The target was a HemN C-terminal domain-containing protein from unclassified Candidatus Omnitrophota.

Target sequence: MNPELRSRLASAANDAQTREVITFFFRDHPQGASFDGLKEMLFLHDAFEETQMTELVDQGILIFDGKRYKLAPTARQILDRDATILMDEFLRE

Starting antibody Fv, with VH and VL each numbered sequentially: VH: EVKLVESGGGLVKPGGSLKLSCTASGITSSAQYGSWVRQIPEKRLEWVASISSKGSTDYPDSVKGRFTISRDNVRNILYLQMSSLRSEDTALYYCARFNLFQYWGQGTLVTVSS VL: DIVMTQAAFSNPVTLGTSASISCRSTKSLLNEYGVYELYWYLQKPGQSPQLLIYQGSYQLSGVPDRFSSSGSGTDFTLRISRVEAEDVGVYYCAQNLELPLTFGGGTKLEIK

The two are predicted to dock like this:
Amino acid sequence: MNPELRSRLASAANDAQTREVITFFFRDHPQGASFDGLKEMLFLHDAFEETQMTELVDQGILIFDGKRYKLAPTARQILDRDATILMDEFLRE
Amino acid sequence: EVKLVESGGGLVKPGGSLKLSCTASGITSSAQYGSWVRQIPEKRLEWVASISSKGSTDYPDSVKGRFTISRDNVRNILYLQMSSLRSEDTALYYCARFNLFQYWGQGTLVTVSS
Amino acid sequence: DIVMTQAAFSNPVTLGTSASISCRSTKSLLNEYGVYELYWYLQKPGQSPQLLIYQGSYQLSGVPDRFSSSGSGTDFTLRISRVEAEDVGVYYCAQNLELPLTFGGGTKLEIK
């Protein structure tokens, strides 16, 4: 287990669509969503694949419970302490 | 529905080798974290290998250098190559997926005996 | 390595009463972000383990609310209110703070 979860979270949030997904689970839908439900609610582009969701699970950012993805507790704690991770990098200064 | 099925267990002599397989269905991506965990029946669970979506592997000292986890992403198969087997490796071997061990198979029995 | 310790048996319980299962670690399981890397699994007779509780006290979806985990530092308790016959099995705690990932020895829950 890499202790650099904050760094992985910040790196993931540099991608605009990934940042939107993480923000969705952090602020809008903490109870989670299936991939299909997420695509419907966020109108994500066709290029966003479910493999990107499973990558976030592998990184410890999301969890998958068999039906739904949601934000992992450790990632939530990081964002609770510093939500500027989810801001455009231009605005983080 | 996610389903994991292990195979390849059997009886082998000390010093021998076996290769276990775990097939997965109902998973939308083959790049997921995979693990092997072993159990002496009704006794202790012991983690023995993990592979990340990017292919990084980890092992406990008890099997390091003897066991190798690998993956066939095309066929969505997780493998455990075991060599230099010892009697203490006798166990039921489970395949588990995702890094919280959310999905487990039913296990395949490995018996190492003279 | 972080050693996880459990008693092998709980006292047999009467259906509908509460049970508690203890787990102790040799090192605090609190990660640098304030989350405990403690996990609880149930292995029902003849089945593989199933995850109940992750990262301290979070219940996996579909796990009844009568299962809860509490504790801090190195001492943790899984509490099962209103025990049902389907709760019979062996309960394992585990840590995912450091490699190697380690499990407790398991605690068998029995019904009177």

All structures and changes in binding described here were computed, not measured.

## Variant 1: VL Tyr33

The first mutation put arginine in place of VL Tyr33, which lay against target Arg6, Thr74 and Ile78 and made a backbone hydrogen bond to Arg81. When it was introduced, what we saw was far looser predicted binding. The arginine could not be placed reliably, but a flexible, charged chain was probably a poor substitute for a ring beside nonpolar Ile78. The starting design remained the current lead.

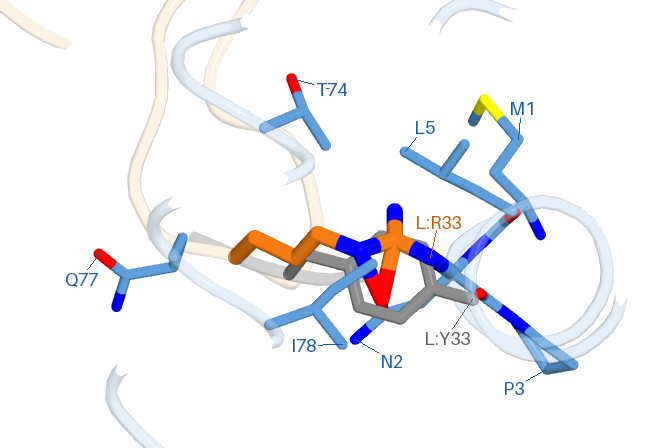
Arginine (orange) in place of VL Tyr33 (gray), with target residues including Thr74, Gln77 and Ile78 in blue. The close-ups each come from a single predicted structure, whose polar contacts are dashed; the description keeps to bonds found in a majority of the models.

## Variant 2: VL Tyr58

Phenylalanine went in place of VL Tyr58, which rested on target Pro73. Carrying this mutation, the antibody was predicted to bind much like the current lead, which was kept. The new ring still met Pro73, suggesting that the hydroxyl added little.

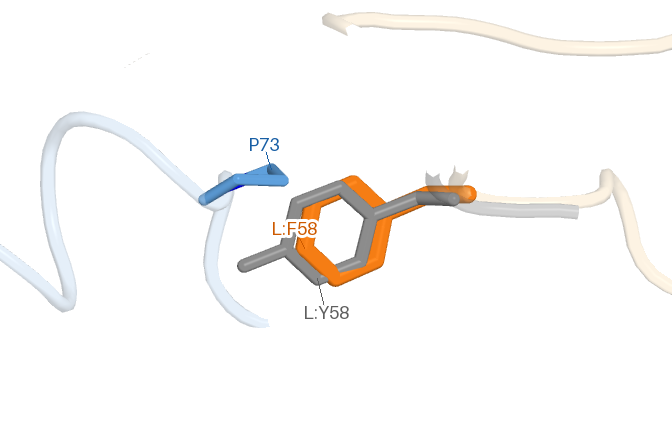
Phenylalanine in place of VL Tyr58, beside target Pro73.

## Variant 3: VH Tyr33

This variant had lysine in place of VH Tyr33, which made a backbone hydrogen bond to target Asp58. Predicted affinity came back down, and the mutation was dropped. No dependable structure emerged to explain why, but a positive charge near an aspartate was evidently not enough.

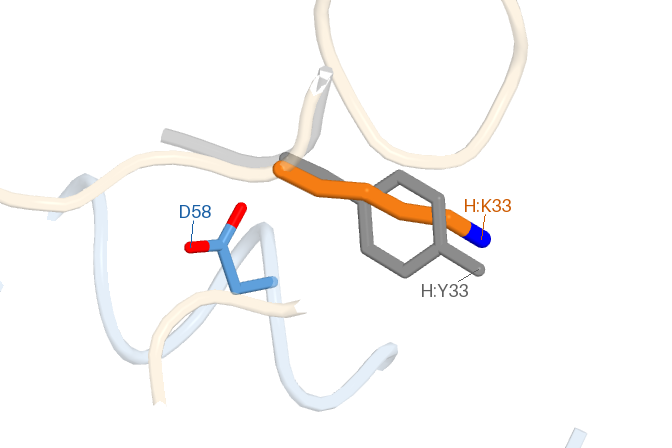
Lysine in place of VH Tyr33, overlaid on the earlier design's pose near target Asp58.

## Variant 4: VH Phe98, VH Tyr103 and VL Val35

Valine went in place of VH Phe98, lysine in place of VH Tyr103 and serine in place of VL Val35. Phe98 had touched target Val57 and Phe64; Tyr103, target Phe64 and Gly66; and Val35, target Pro73, Thr74 and Gln77. With these mutations, the antibody was predicted to grip the target far worse, and none was kept. The new contacts were uncertain. Lost nonpolar packing was a plausible cause, though no single mutation could be blamed.

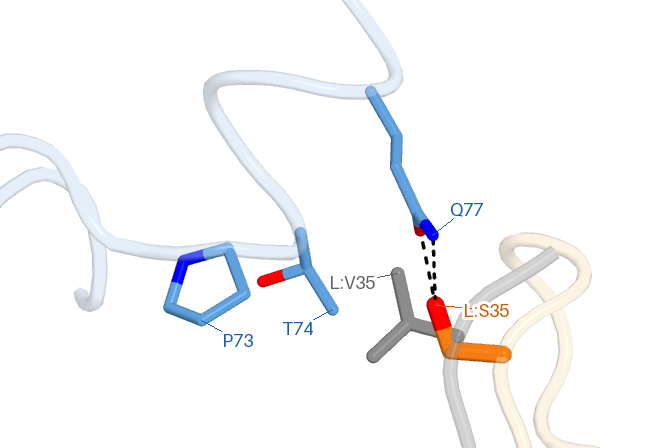
Serine in place of VL Val35, with target Pro73, Thr74 and Gln77.

## Variant 5: VH Tyr103

Next came phenylalanine in place of VH Tyr103, which lay against target Phe64 and Gly66 and hydrogen-bonded to the Gly66 backbone. On introducing it, we saw tighter predicted binding, and this variant became the current lead.

The ring kept its packing without the hydrogen bond, while VL Val35 lost touch with target Gln77. A hydroxyl must shed water to enter an interface, and its bond here may not have repaid that cost.

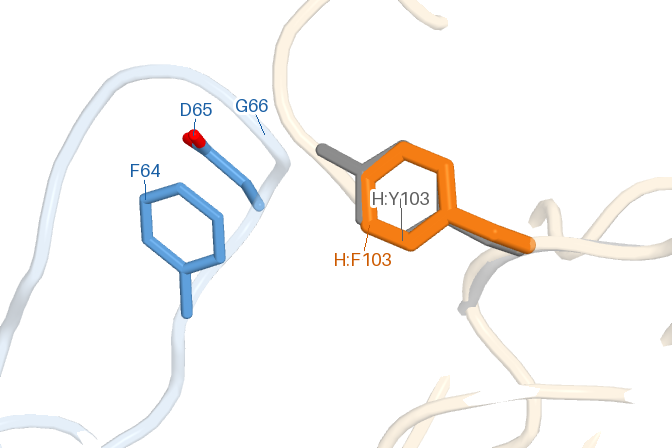
Phenylalanine in place of VH Tyr103, with target Phe64, Asp65 and Gly66.

## Variant 6: VL Glu37

Phenylalanine went in place of VL Glu37, which only grazed target Thr74. Carrying it, the antibody was expected to be a far weaker binder than the current lead, and it was set aside. No trustworthy pose showed why. The bulky ring may have disturbed the surrounding loop, since a residue can matter structurally while making little contact.

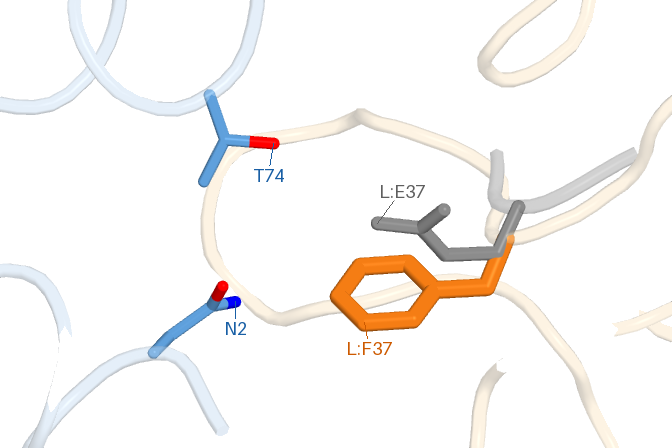
Phenylalanine in place of VL Glu37, with target Asn2 and Thr74.

## Variant 7: VH Thr28

This variant had tyrosine in place of VH Thr28, which just brushed target Glu50 in the current lead. Predicted affinity registered as roughly flat, so threonine stayed. The tyrosine reached target Thr51, and VL Glu32 met target Pro3, but these contacts apparently added little.

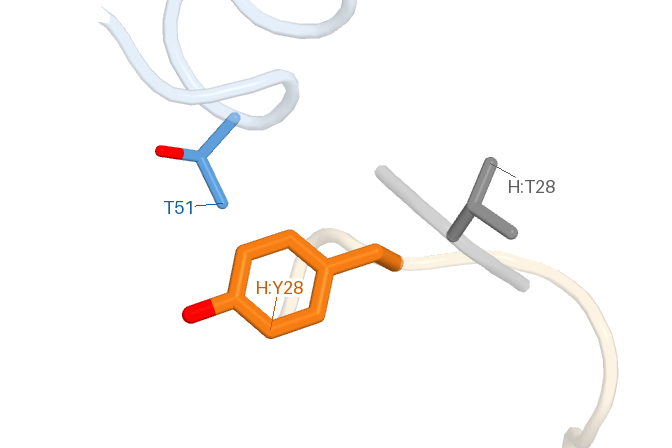
Tyrosine in place of VH Thr28 near target Thr51, with the old binder overlaid on the new pose.

## Variant 8: VL Tyr58

Phenylalanine in place of VL Tyr58, the neighbor of target Pro73, came up again, now alongside VH Phe103. With it, the modelled grip on the target was about the same, and the current lead stood. The Pro73 contact survived once more, supporting the idea that either ring suited the proline's nonpolar face.

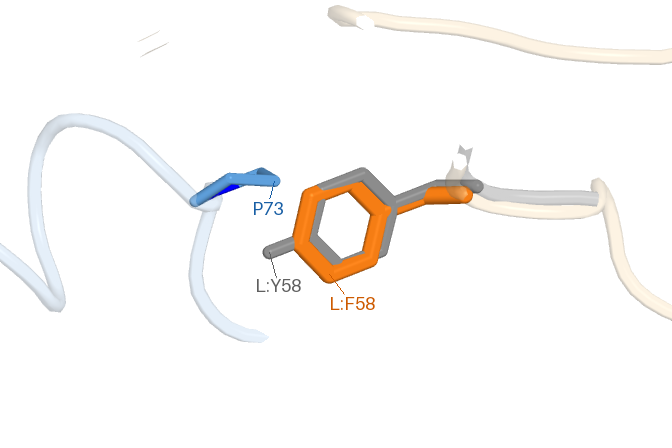
Phenylalanine in place of VL Tyr58, with target Pro73.

## Variant 9: VH Phe103, VL Asn31 and VL Ser61

This variant combined tyrosine in place of VH Phe103, leucine in place of VL Asn31 and glycine in place of VL Ser61. Phe103 had rested on target Phe64 and Gly66, Asn31 had skimmed target Thr74, and Ser61 had hydrogen-bonded to target Asp65. When they were introduced, we saw far looser predicted binding, and all were discarded.

The pose was unreliable. Undoing variant 5 probably contributed, and glycine had no hydroxyl to offer Asp65, but the effects could not be separated.

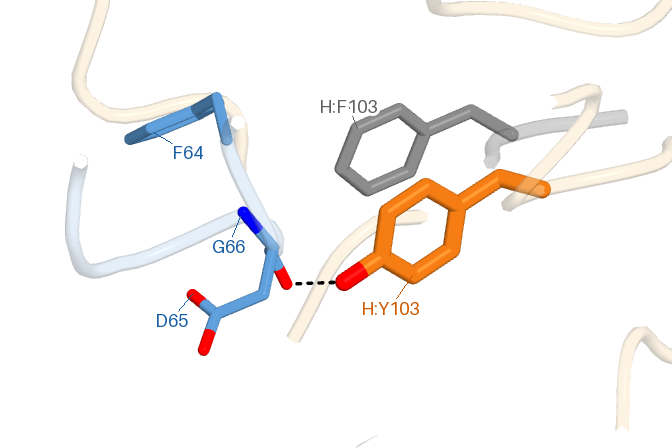
Tyrosine in place of VH Phe103, with target Phe64, Asp65 and Gly66.

## Variant 10: VH Thr28

Arginine went in place of VH Thr28, which lightly touched target Glu50. Carrying it, the antibody was predicted to be hardly different from the current lead, which was retained. Arginine lay against Glu50 without a salt bridge, and VH Ser29 gained a hydrogen bond to target Thr54. Together with variant 7, this suggested a tolerant position.

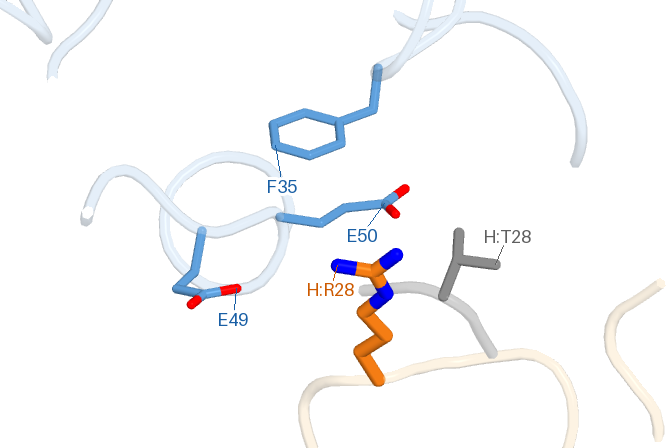
Arginine in place of VH Thr28 near target Phe35, Glu49 and Glu50, with the old binder overlaid on the new pose.

## Variant 11: VH Phe103

Here tryptophan stood in place of VH Phe103, which contacted target Phe64 and Gly66. Computed affinity was flagged as down, so phenylalanine stayed. Tryptophan kept the Gly66 contact but lost Phe64, suggesting that its larger ring system could not settle against that aromatic partner.

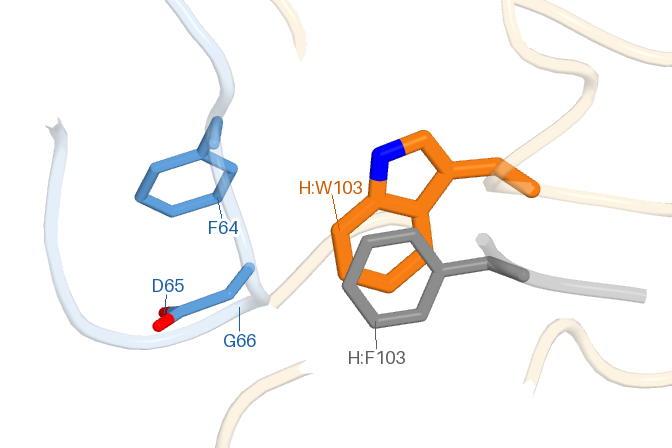
Tryptophan in place of VH Phe103, with target Phe64, Asp65 and Gly66.

## Variant 12: VL Leu60

Phenylalanine went in place of VL Leu60, which sat against target Asp65. With this mutation, the antibody was predicted to grip the target better, and it became the current lead.

The ring still met Asp65. Elsewhere, VL Glu32 reached target Pro3 and VL Tyr54 hydrogen-bonded to target Lys70. The broader side chain may have fitted the Asp65 loop more closely or helped its neighbors settle.

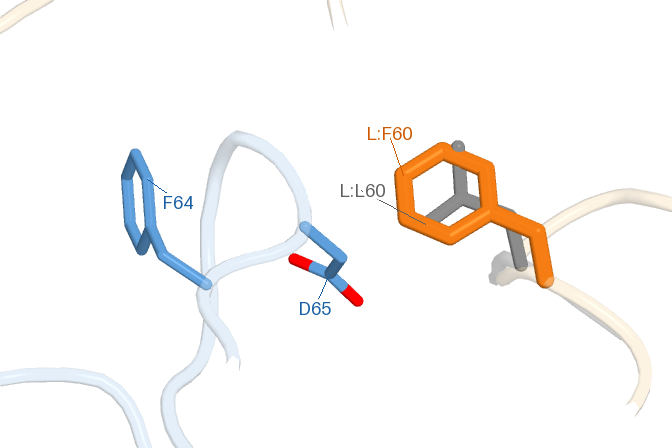
Phenylalanine in place of VL Leu60, with target Phe64 and Asp65.

## Variant 13: VH Tyr33

This variant put arginine in place of VH Tyr33, which by now scarcely reached target Asp58. Once it was introduced, we saw tighter predicted binding, making this the current lead.

Arginine lay against Asp58 and formed a salt bridge with it. VH Ser29 took over contacts with target Thr51 and Thr54 from VH Ser30, and the bond from VL Tyr54 to target Lys70 disappeared. Since lysine had fared worse here, albeit in an earlier design, arginine's reach and shape probably mattered beyond its charge.

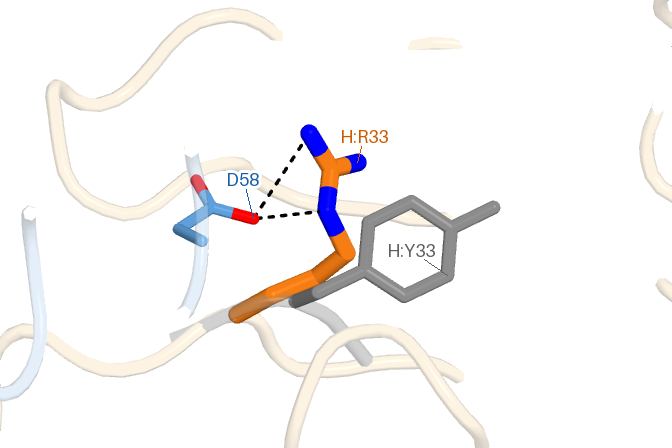
Arginine in place of VH Tyr33, with target Asp58.

## Variant 14: VH Phe98

Tryptophan went in place of VH Phe98, which nestled against target Thr54, Val57 and Phe64. Carrying it, the antibody was predicted to be a far weaker binder than the current lead, which therefore stood.

Tryptophan kept those partners and added target Tyr69, and other contacts appeared elsewhere. However, VH Arg33 lost its packing against target Asp58, while VH Ala31 and Ser53 parted from target Thr51 and Glu55, respectively. The larger ring may have crowded its neighbors.

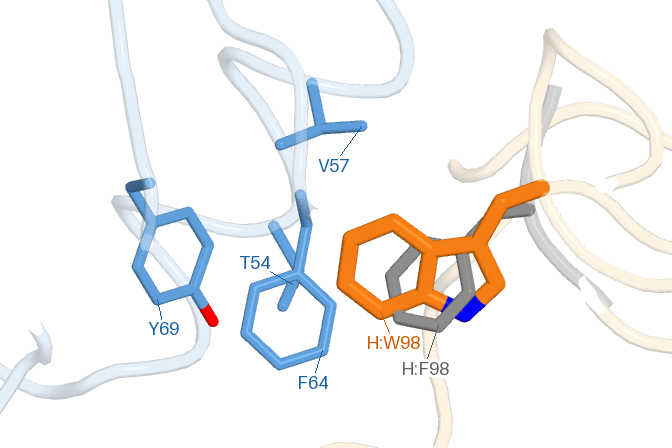
Tryptophan in place of VH Phe98, with target Thr54, Val57, Phe64 and Tyr69.

## Variant 15: VH Arg33, VH Phe98 and VL Ser57

Leucine went in place of VH Arg33, tryptophan in place of VH Phe98 and proline in place of VL Ser57. Arg33 had formed the salt bridge with target Asp58, Phe98 had touched target Thr54, Val57 and Phe64, and Ser57 had no consistent target partner. Predicted affinity came back up, and the variant became the current lead.

The pose shifted. VH Leu33 lay against target Asp58 and made a backbone hydrogen bond to it. VH Trp98 kept the old ring's partners while also touching and hydrogen-bonding to Asp58, and VL Pro57 found no lasting contact. VH Ile27 met target Glu50, Thr54 and Phe64, as VH Thr28 and Ser29 lost contacts. The smaller leucine perhaps made room for tryptophan, but neither leucine nor proline was tested alone, so the credit belonged to the combination.

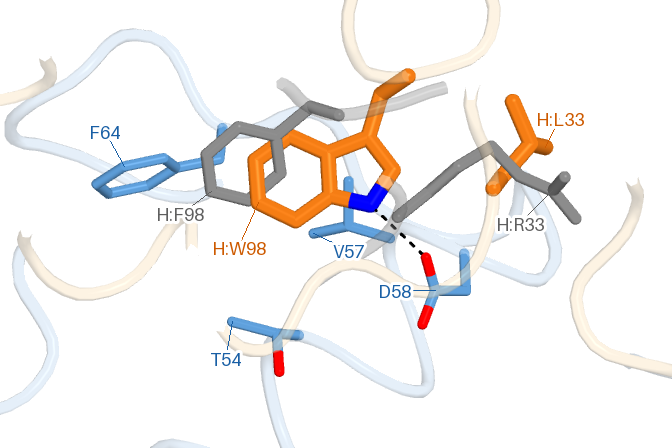
Tryptophan in place of VH Phe98 and leucine in place of VH Arg33, with target Thr54, Val57, Asp58 and Phe64.

## What the predictions favored

Variant 15 was the best design overall, with far better predicted binding than the start. It carried VH Leu33, Trp98 and Phe103, and VL Pro57 and Phe60.

Final sequence: VH: EVKLVESGGGLVKPGGSLKLSCTASGITSSAQLGSWVRQIPEKRLEWVASISSKGSTDYPDSVKGRFTISRDNVRNILYLQMSSLRSEDTALYYCARWNLFQFWGQGTLVTVSS VL: DIVMTQAAFSNPVTLGTSASISCRSTKSLLNEYGVYELYWYLQKPGQSPQLLIYQGPYQFSGVPDRFSSSGSGTDFTLRISRVEAEDVGVYYCAQNLELPLTFGGGTKLEIK

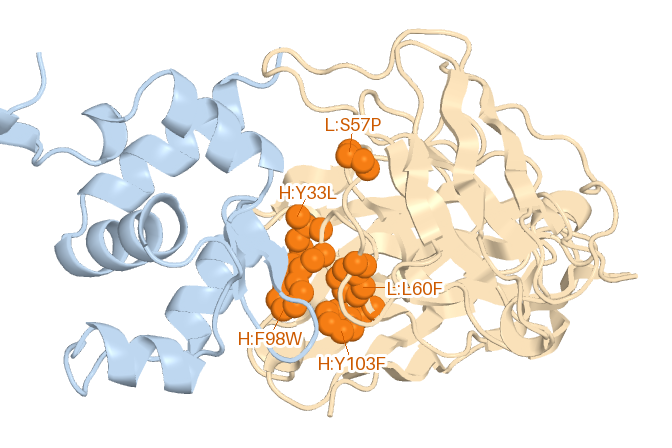
The final complex, with the target pale blue, the binder pale orange and side chains that differ from the start as orange spheres.

Around target Val57 and Phe64, the predictions favored aromatic rings of a fitting size at VH 98 and 103, with phenylalanine preferred over tyrosine or tryptophan at 103. At target Asp58, VH 33 and 98 appeared coupled: arginine did well with phenylalanine, and leucine with tryptophan did better, in the company of VL Pro57. At target Asp65, the predictions favored phenylalanine at VL 60, beside the retained hydrogen-bonding VL Ser61. Along the target helix from Pro73 to Arg81, they supported keeping VL Tyr33 and, less certainly, nonpolar VL Val35. VL 58 accepted either ring tested, and VH 28 tolerated larger residues without benefit.

The changes to avoid, by these predictions, were arginine at VL 33, phenylalanine at VL 37, lysine at VH 33, tryptophan at VH 98 alongside VH Arg33, and stripping several packing side chains at once. How well neighboring residues fitted together seemed to matter more than simply adding contacts.